The patch of interest on type-4 uracil-DNA glycosylase, a bacterial DNA repair enzyme, is a mix of helix and loop. Its helical parts offer proline, tyrosine, alanine and lysine side chains, while its loops are mostly polar. The binder is a nanobody (VHH) of 122 residues. Every structure and binding effect described here is computed, and none has been measured.

The target sequence is: MIDLSNKVSTCHKCPLAKMRRHVVFGEGDVNSDILLIGEAPGFHEDQRGKPFVGEAGQLLDKILAAINLNRKNLYITNVLKCRPPKNRDPEPYERAACFPILQKQIEIIKPKYILVLGRIAAHVLLNTSRPLSNLRNRVYRKYGALMVITYHPAALLRNANLKRDTWEDVQVFQKCFSGTYNGDVIDLDNL

The starting nanobody is: DVQLVESGGGSVQAGGSLRLSCAASGRDVDFYHMAWFRQAPGKEREFVVAINLKDGSTSYADSVKGRFTISVDNAKDTVYLQMNSLKPEDTAVYYCAASVRDRRTREFHLYWGLGTQVTVSS

Backbone model:
């Protein structure tokens, strides 16, 4: 993990490298069974070089605490390691340029459980364009892990009506890592 | 219904040149970016170059800057990659990719061609 982080700290694999202040590689326990994947760095993440440190990150910490998780005991990263200008959505080719870094992180961590935060992360990981509302409320198997998809914490800050669905999704995620989930699993590894 | 078809791959000696083409087609879509990626054996797919089809701006990976040039023929809906001063490390399968907006859903998608092999001998 350290060698990959050092290589990525000077990454120029896409045009965002010219606009970022800091690479936001990821943070946490490399040996954790649990991996959280968001979309891209925002303003505060870009300034500090750390994922989920703004208002959305603070809300995420409360959500994790509610399901008995601590960010220190899991790994957190984004699909993109560099901030898009003015927080615009990343272009599909920018996602594709950065995605191999995330694939290597998954291979190193070998998580058993993945929580996917937001539309962009879900679209990249599932290779789909379907609305997030059609992708949540399910458990997937991908990369040898149980994967749950929910709304990004930043979306909850803008629309509190999403909080109920998000709470349901993270409770399903808690059942997964607690070993008590007994529902359907959509197997994406054997397609 | 997006289709990307690459051509122009082949074998060349180090220091030589090749020109790749990517013919793009699609119904009820808008093409926003065209890009080239490459994948060497045992390595991950990596970004090479992109062109913004709306304003013509380009972005190159540092490893190819000054040697590769992307261009567009709007009359033929074709993107070209001129590859000069080729090196053995440029050996890879080259993939055309497109960032495409569906006019109905307004969602962006990424489409890939099947790839074309480029082999550079020392």
């Amino acid at each position: 993990m350290i060698d990959l982080s050092n290589k990525v700290s000077t990454c120029h694999k896409c045009p965002l490298a010219k606009m970022r202040r800091h690479v936001v590689f990821g943070e946490g326990d490399v040996n954790s069974d649990i991996l959280l994947i968001g979309e891209a760095p925002g303003f505060h993440e870009d300034q500090r070089g750390k994922p989920f440190v703004g208002e959305a990150g603070q809300l995420l910490d409360k959500i994790l605490a509610a399901i008995n998780l601590n960010r220190k005991n899991l790994y957190i990263t984004n699909v993109l390691k560099c901030r898009p200008p003015k927080n615009r959505d990343p272009e599909p080719y920018e996602r594709a340029a950065c995605f191999p870094i995330l694939q290597k992180q998954i291979e190193i961590i070998k998580p058993k459980y993945i929580l996917v935060l937001g539309r962009i992360a879900a679209h990249v990981l599932l290779n789909t364009s379907r609305p997030l509302s059609n992708l949540r409320n399910r458990v997937y198997r991908k990369y040898g892990a149980l994967m749950v998809i929910t709304y990004h914490p930043a979306a909850l800050l803008r629309n509190a009506n999403l909080k109920r669905d998000t709470w349901e999704d993270v409770q399903v995620f808690q059942k997964c890592f607690s070993g008590t989930y007994n529902g359907d699993v959509i197997d994406l590894d054997n397609l | 219904d997006v289709q990307l078809v690459e051509s122009g791959g082949g074998s060349v000696q180090a220091g030589g040149s090749l020109r790749l083409s990517c013919a793009a087609s699609g119904r009820d879509v808008d093409f926003y970016h065209m890009a080239w990626f490459r994948q060497a054996p045992g390595k991950e797919r990596e970004f090479v170059v992109a062109i913004n089809l709306k304003d013509g701006s380009t972005s190159y990976a540092d490893s190819v800057k000054g040697r590769f040039t992307i261009s567009v023929d709007n009359a033929k809906d074709t993107v070209y990659l001129q590859m000069n001063s080729l090196k053995p490390e440029d050996t890879a399968v080259y993939y055309c990719a497109a960032s495409v907006r569906d006019r109905r859903t307004r969602e962006f998608h990424l489409y890939w061609g099947l790839g074309t092999q480029v082999t550079v001998s020392s």

Residues are numbered straight along each chain, with no antibody numbering scheme. Each candidate is compared with the parent sequence, meaning the best design so far, and all mutations are in the nanobody.

## Candidate 1: Ser59, Ser99 and Glu107

Ser59→Glu/Ser99→Thr/Glu107→Asp changes one residue in CDR2 and two in CDR3. The starting nanobody has no reliable modelled placement on the target, so the old residues have no known partners. If these mutations are engineered in, the target is predicted to find the nanobody a looser partner. The variant has no dependable pose either, and the three effects cannot be separated.

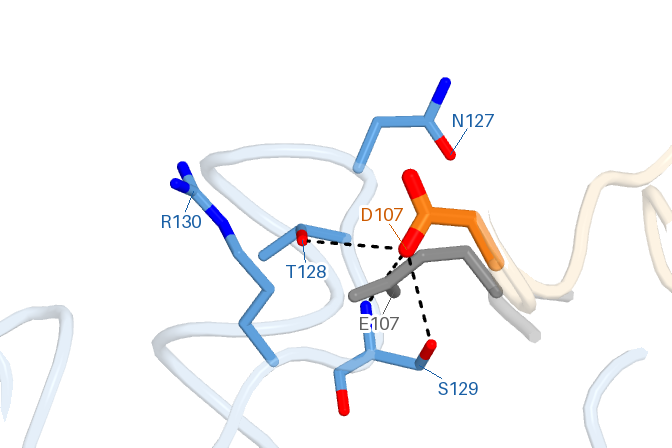
Glu107→Asp near the target's Asn127 to Arg130, with the old binder laid onto the new pose, the old side chain gray, the new one orange and target residues blue. These views use one predicted model apiece and draw its polar contacts as dashes; the text follows the consensus of the predictions, so the two can differ.

## Candidate 2: Ala50

Ala50→Ser adds a hydroxyl to a small CDR2 side chain with no established contacts. Predicted binding strength seems lower than for the parent sequence. The position may prefer a nonpolar group, though there is no settled pose to check this against.

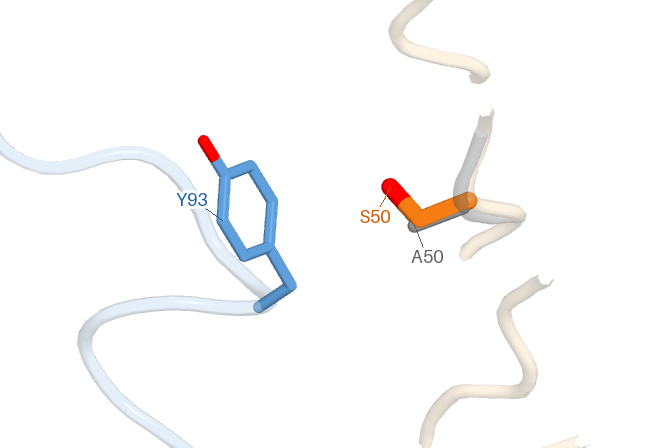
Ala50→Ser beside the target's Tyr93, with the old binder overlaid on the new pose.

## Candidate 3: Leu110

Leu110→Arg trades a hydrophobic CDR3 residue, its partners unknown, for a long, positively charged one. Introduced into this binder, it is a predicted setback. The placement stays uncertain, so it is only a guess that charge is unwelcome here.

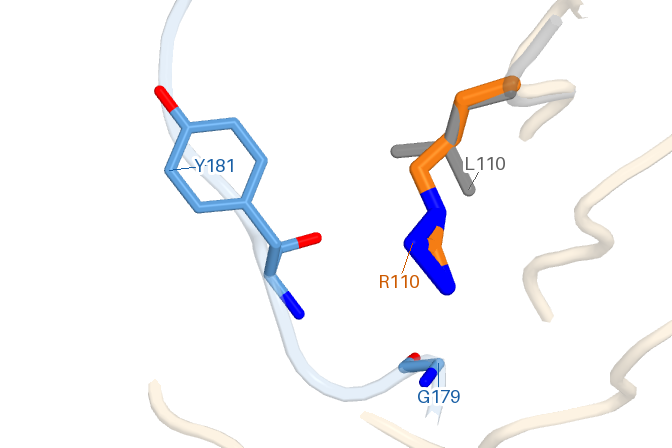
Leu110→Arg with the target's Gly179 and Tyr181, the old binder overlaid on the new pose.

## Candidate 4: Glu107, Phe108 and Leu110

Glu107→Lys/Phe108→Ser/Leu110→Phe reverses a charge in CDR3, removes one aromatic ring and adds another. None of the old residues has a known contact. Modelling suggests roughly unchanged binding. No clear pose emerges, and the mutations could be individually harmless or could cancel out.

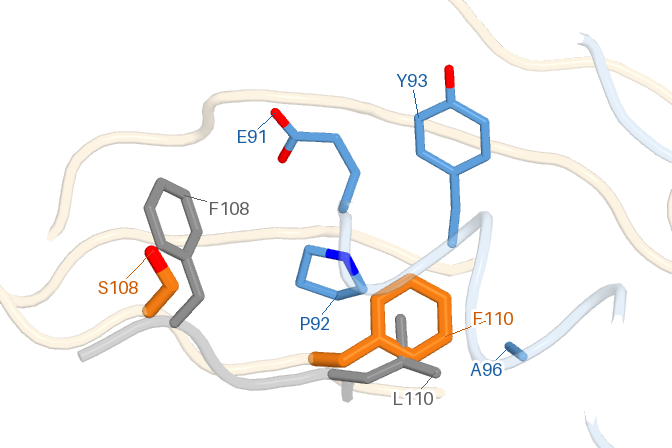
Leu110→Phe and Phe108→Ser with the target's Glu91, Pro92, Tyr93 and Ala96.

## Candidate 5: Ala35, His109 and Leu110

Ala35→Pro/His109→Tyr/Leu110→Arg alters CDR1 and CDR3, again at residues with no assigned partners. The variant's computed affinity appears lower than the parent's, and its position is unresolved. Arg110 was unfavorable alone and may contribute. Proline, which lacks a backbone NH, could also disturb the fold.

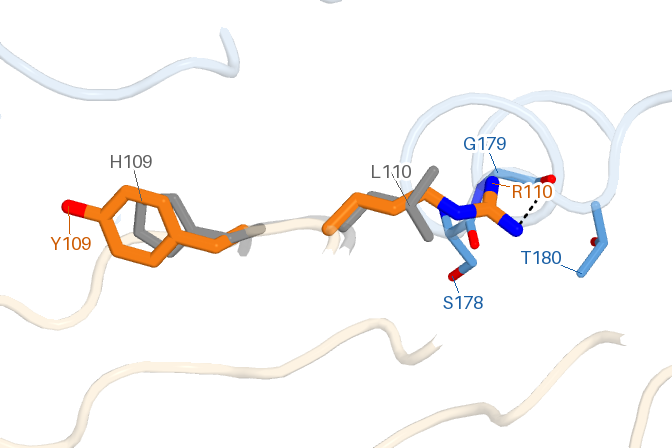
Leu110→Arg and His109→Tyr near the target's Ser178, Gly179 and Thr180, with the old binder overlaid on the new pose.

## Candidate 6: Ser99

Ser99→Ile replaces a small polar CDR3 residue, whose contacts are undefined, with a branched hydrocarbon. It is predicted to reduce affinity relative to the parent sequence. There is no trustworthy interface to explain why.

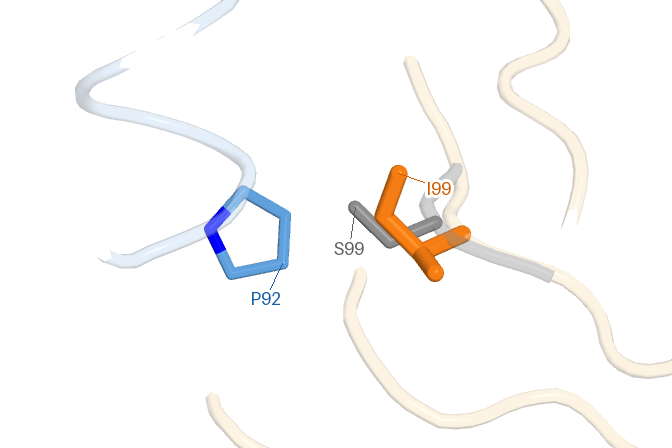
Ser99→Ile beside the target's Pro92, with the old binder overlaid on the new pose.

## Candidate 7: Glu107

Glu107→Arg flips the charge of a CDR3 residue that has no identified partner. With it built in, the target is expected to hold the nanobody about as well as before. The pose remains uncertain, so this says little about which charge a well-seated loop would prefer.

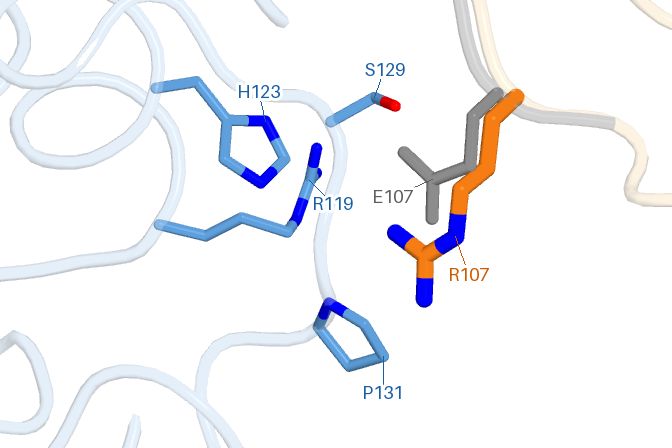
Glu107→Arg with the target's Arg119, His123, Ser129 and Pro131.

## Candidate 8: Ser99, Glu107 and Phe108

Ser99→Tyr/Glu107→Lys/Phe108→Tyr puts two phenol rings and a positive charge into the still unplaced CDR3. Modelled binding strength falls below that of the parent sequence. No reliable contacts appear, and the loss cannot be assigned to any one mutation.

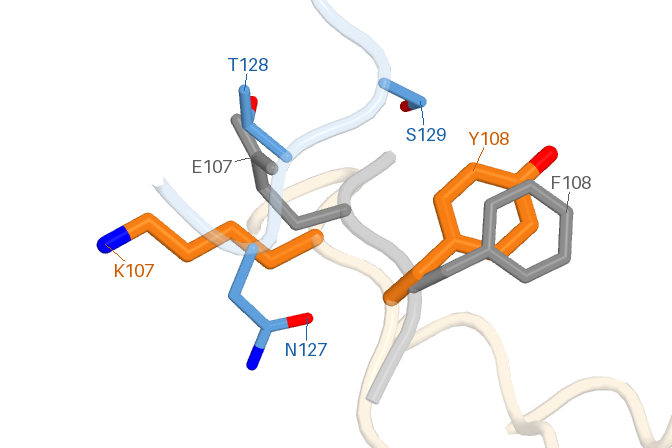
Glu107→Lys and Phe108→Tyr near the target's Asn127, Thr128 and Ser129, with the old binder overlaid on the new pose.

## Candidate 9: Ser99

Ser99→Tyr now comes alone, replacing the same CDR3 serine of unknown contacts. In this binder it is a roughly neutral change for predicted binding, with the placement still unresolved. Since tyrosine is tolerated where isoleucine was not, size alone is unlikely to explain the isoleucine result.

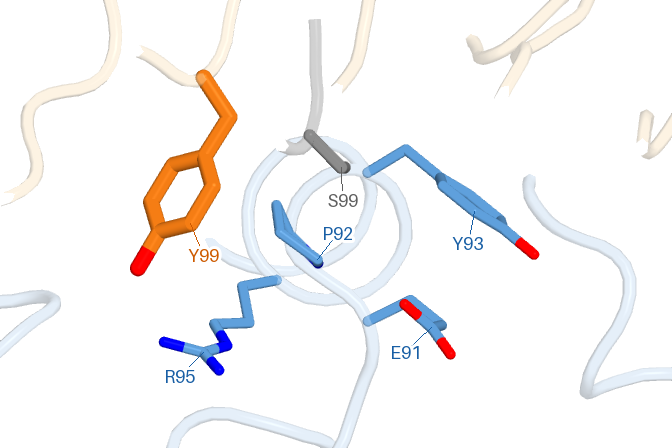
Ser99→Tyr with the target's Glu91, Pro92, Tyr93 and Arg95.

## Candidate 10: Glu107

Glu107→Leu removes the charge from this CDR3 position, which still has no defined partner. The calculation points to poorer binding and gives no firm pose. With arginine tolerated, one tentative reading is that the site prefers a polar side chain.

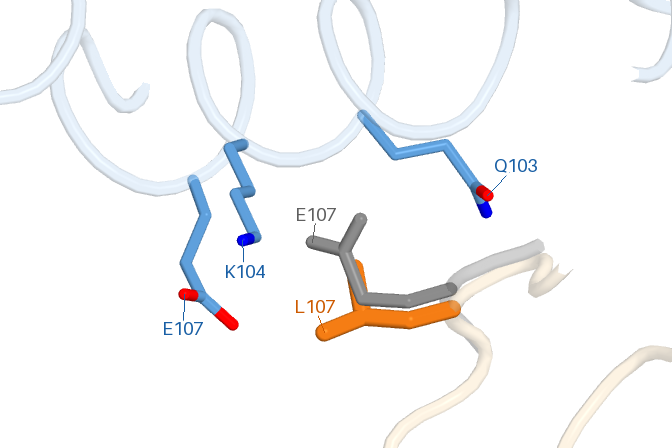
The binder's Glu107→Leu near the target's Gln103, Lys104 and Glu107, with the old binder overlaid on the new pose.

## Candidate 11: Ala35, Ser99 and Leu110

Ala35→Tyr/Ser99→Asn/Leu110→Phe enlarges one CDR1 residue and two in CDR3, none with established contacts. Predicted affinity seems lower than the parent's. The variant also lacks a settled placement, leaving the cause open. The parent sequence is still the starting nanobody.

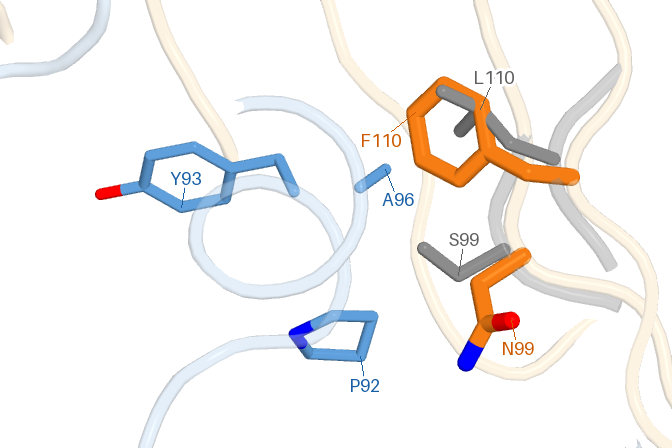
Leu110→Phe and Ser99→Asn near the target's Pro92, Tyr93 and Ala96, with the old binder overlaid on the new pose.

## Candidate 12: Leu110

Leu110→Trp swaps the CDR3 leucine, with no known partners, for the largest aromatic side chain. It is predicted to enhance affinity, and the variant becomes the parent sequence.

The nanobody now has a credible pose. Trp110 lies against the target's Pro92, Tyr93 and Ala96, and its backbone hydrogen bonds to the target's Asn127. The broad indole ring probably covers this largely nonpolar patch better than leucine or arginine can, anchoring CDR3. Phenylalanine appeared only alongside other mutations, so its own effect is unknown.

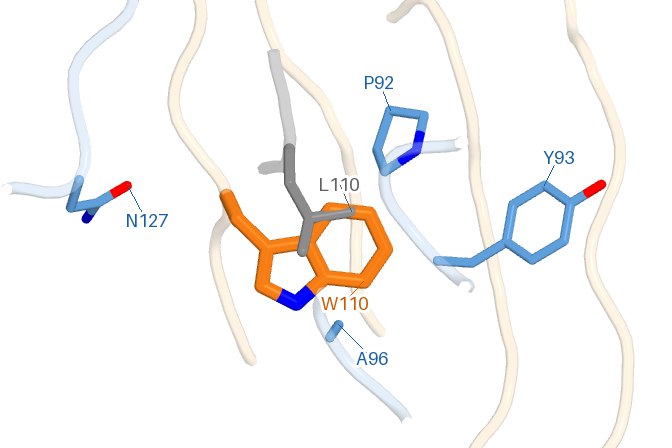
Leu110→Trp with the target's Pro92, Tyr93, Ala96 and Asn127.

## Candidate 13: His33

His33→Tyr changes a CDR1 residue that hydrogen bonds to the target's Glu91 and rests against Pro92 and Tyr93. With this mutation, the target is predicted to find the nanobody a tighter partner, and Tyr33 is carried forward.

Tyrosine keeps the same partners, so the contacts alone do not explain the gain. Its larger ring may fit the proline and tyrosine more snugly, or its hydroxyl may meet the carboxylate at a better angle.

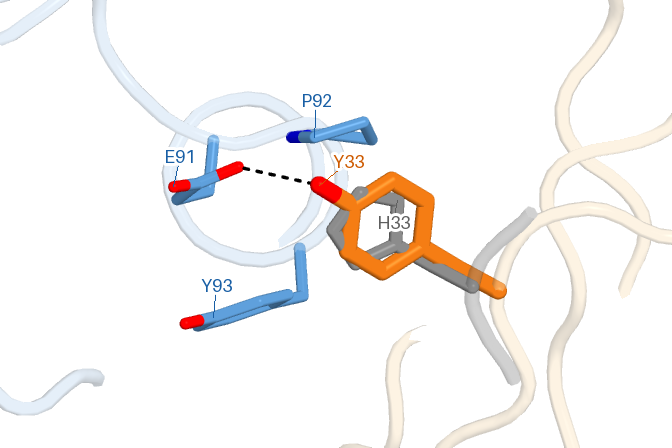
His33→Tyr with the target's Glu91, Pro92 and Tyr93.

## Candidate 14: Glu107

Glu107→Asp shortens a CDR3 side chain that, in the current pose, hydrogen bonds to the target's Thr128. Computed binding strength is higher than for the parent sequence, so Asp107 joins Trp110 and Tyr33.

The aspartate sits against Thr128 and hydrogen bonds to both Thr128 and Ser129, including the backbone of Ser129. With one fewer methylene, it plausibly holds the carboxylate at a better distance from this loop and loses less freedom on binding. The same mutation was part of candidate 1, which shows how little an unplaced triple mutant reveals about its parts.

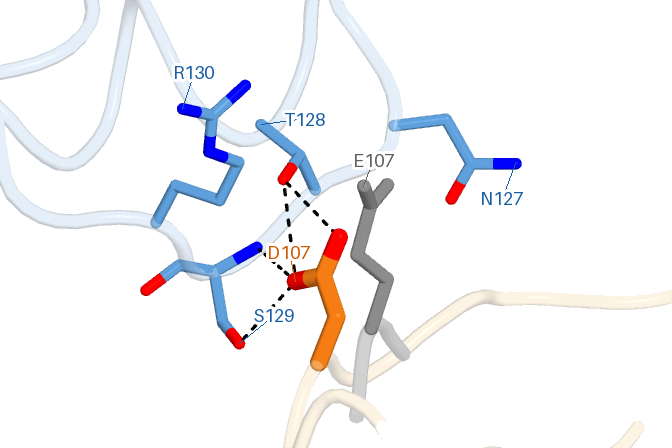
Glu107→Asp with the target's Asn127, Thr128, Ser129 and Arg130.

## Candidate 15: Tyr33

Tyr33→His restores the original CDR1 residue, replacing a tyrosine that hydrogen bonds to the target's Glu91 and touches Pro92 and Tyr93. The reversal is a setback for predicted binding, and tyrosine stays.

This time histidine contacts only Pro92. It did reach all three target residues before, so it seems able to make those contacts but less consistently than the longer tyrosine.

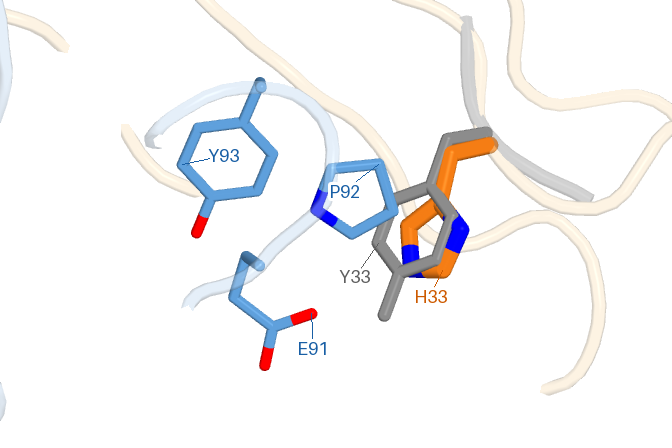
Tyr33→His with the target's Glu91, Pro92 and Tyr93.

## Candidate 16: Ala50, Ser99 and Asp107

Ala50→Asn/Ser99→Gln/Asp107→Ile changes three contact residues. In the parent, Ala50 of CDR2 touches the target's Tyr93, while in CDR3 Ser99 touches Pro92 and Asp107 hydrogen bonds to Thr128 and Ser129. Modelling suggests far poorer binding, and the parent sequence stands.

The nanobody no longer has a dependable pose. Isoleucine cannot make the aspartate's side-chain hydrogen bonds, and the two larger amides may crowd Pro92 and Tyr93. Any or all of these could be responsible.

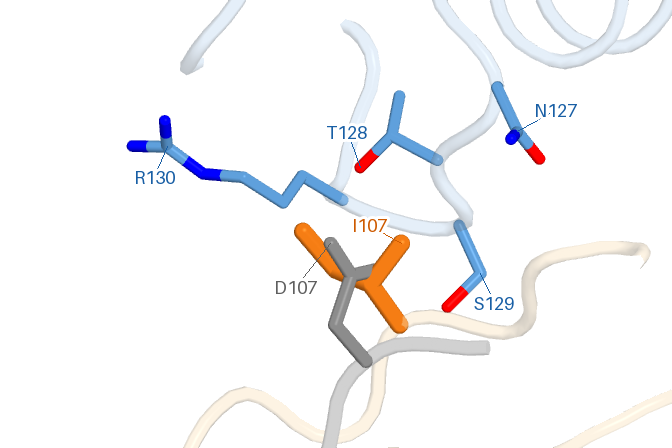
Asp107→Ile near the target's Asn127 to Arg130, with the variant laid onto the parent's pose.

## Candidate 17: Asp107

Asp107→Thr replaces the CDR3 carboxylate that bonds to the target's Thr128 and Ser129 with a neutral side chain of similar size. Expected affinity is lower than the parent's, so aspartate is retained.

Thr107 leans on the target's Arg130 and makes none of the former hydrogen bonds. Being small and polar is apparently not enough. A single hydroxyl is probably a poor substitute for two charged oxygens that can accept hydrogen bonds from the loop.

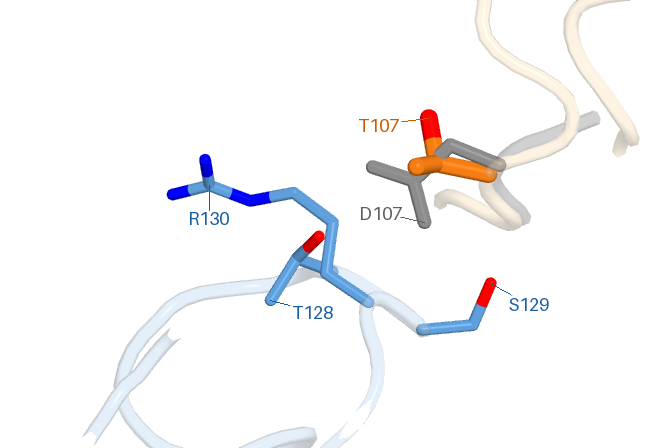
Asp107→Thr with the target's Thr128, Ser129 and Arg130.

## Candidate 18: Asp28, Ser59 and Phe108

Asp28→Thr/Ser59→Lys/Phe108→Ser touches all three CDRs. Asp28 in CDR1 has no persistent contact, and Ser59 in CDR2 meets the target's Tyr93. Phe108 in CDR3 lies against the target's Ser129 and hydrogen bonds to it through its own backbone. The combination is predicted to enhance affinity by a large margin, and it becomes the parent sequence.

Thr28 also makes no lasting contact. Lys59 reaches the target's Pro15 as well as Tyr93, probably using the hydrocarbon part of its long side chain. Ser108 keeps the hydrogen bond to Ser129 and adds another between the two backbones, perhaps because dropping the ring lets the loops approach more closely.

Elsewhere, the binder's Lys65 is no longer near the target's Lys18, which may relieve a repulsion. The binder's Glu44 and Glu46 lose packing against the target's Lys104 and Lys13, respectively. No variant isolates any of the three mutations, so the credit belongs to the set.

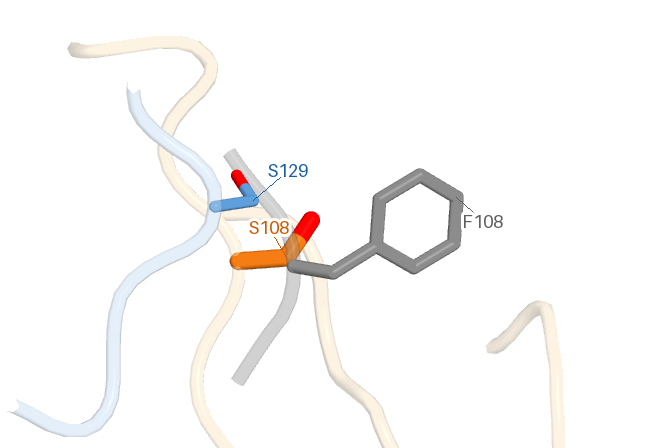
Phe108→Ser beside the target's Ser129.

## What this target wants

Candidate 18 is the best design overall, carrying Asp28→Thr/His33→Tyr/Ser59→Lys/Glu107→Asp/Phe108→Ser/Leu110→Trp. It has a well-defined modelled interface and is predicted to bind far better than the starting nanobody.

Its sequence is: DVQLVESGGGSVQAGGSLRLSCAASGRTVDFYYMAWFRQAPGKEREFVVAINLKDGSTKYADSVKGRFTISVDNAKDTVYLQMNSLKPEDTAVYYCAASVRDRRTRDSHWYWGLGTQVTVSS

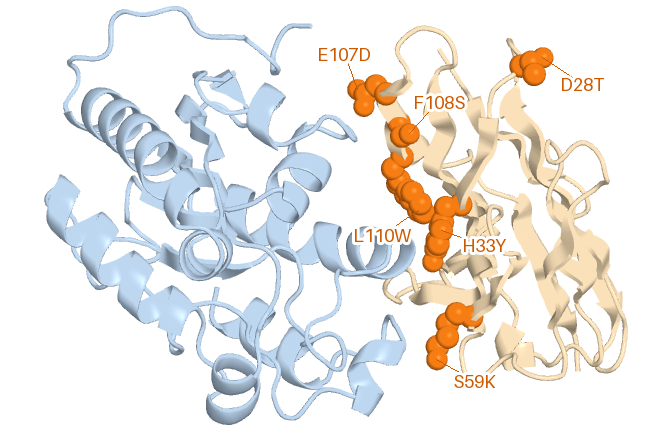
The whole final complex, with the target pale blue, the binder pale orange and side chains that differ from the start as orange spheres.

The predictions favor aromatic cover for the target's helical patch at Pro92, Tyr93, Ala96 and Ala97. Tryptophan suits binder position 110, and tyrosine suits position 33, where it also bonds to the target's Glu91. The framework's Phe37, Phe47 and Trp112 complete the cover, with Ala50 and Lys59 touching the target's Tyr93.

Along the target's loop from Asn127 to Arg130, the predictions favor hydrogen bonding. Binder position 107 does best with a short carboxylate, which in the final model also forms a salt bridge with Arg130. The backbones of the binder's Ser108 and Trp110 and the side chain of His109 add further bonds. At the rim, the binder's Glu44 and Asp62 form salt bridges with the target's Lys104 and Lys18, though neither was varied.

The predictions argue against histidine at binder position 33 and against giving up the aspartate at 107. With less certainty, since these variants had no clear pose, they also disfavor arginine at 110, serine at 50, isoleucine at 99 and leucine at 107.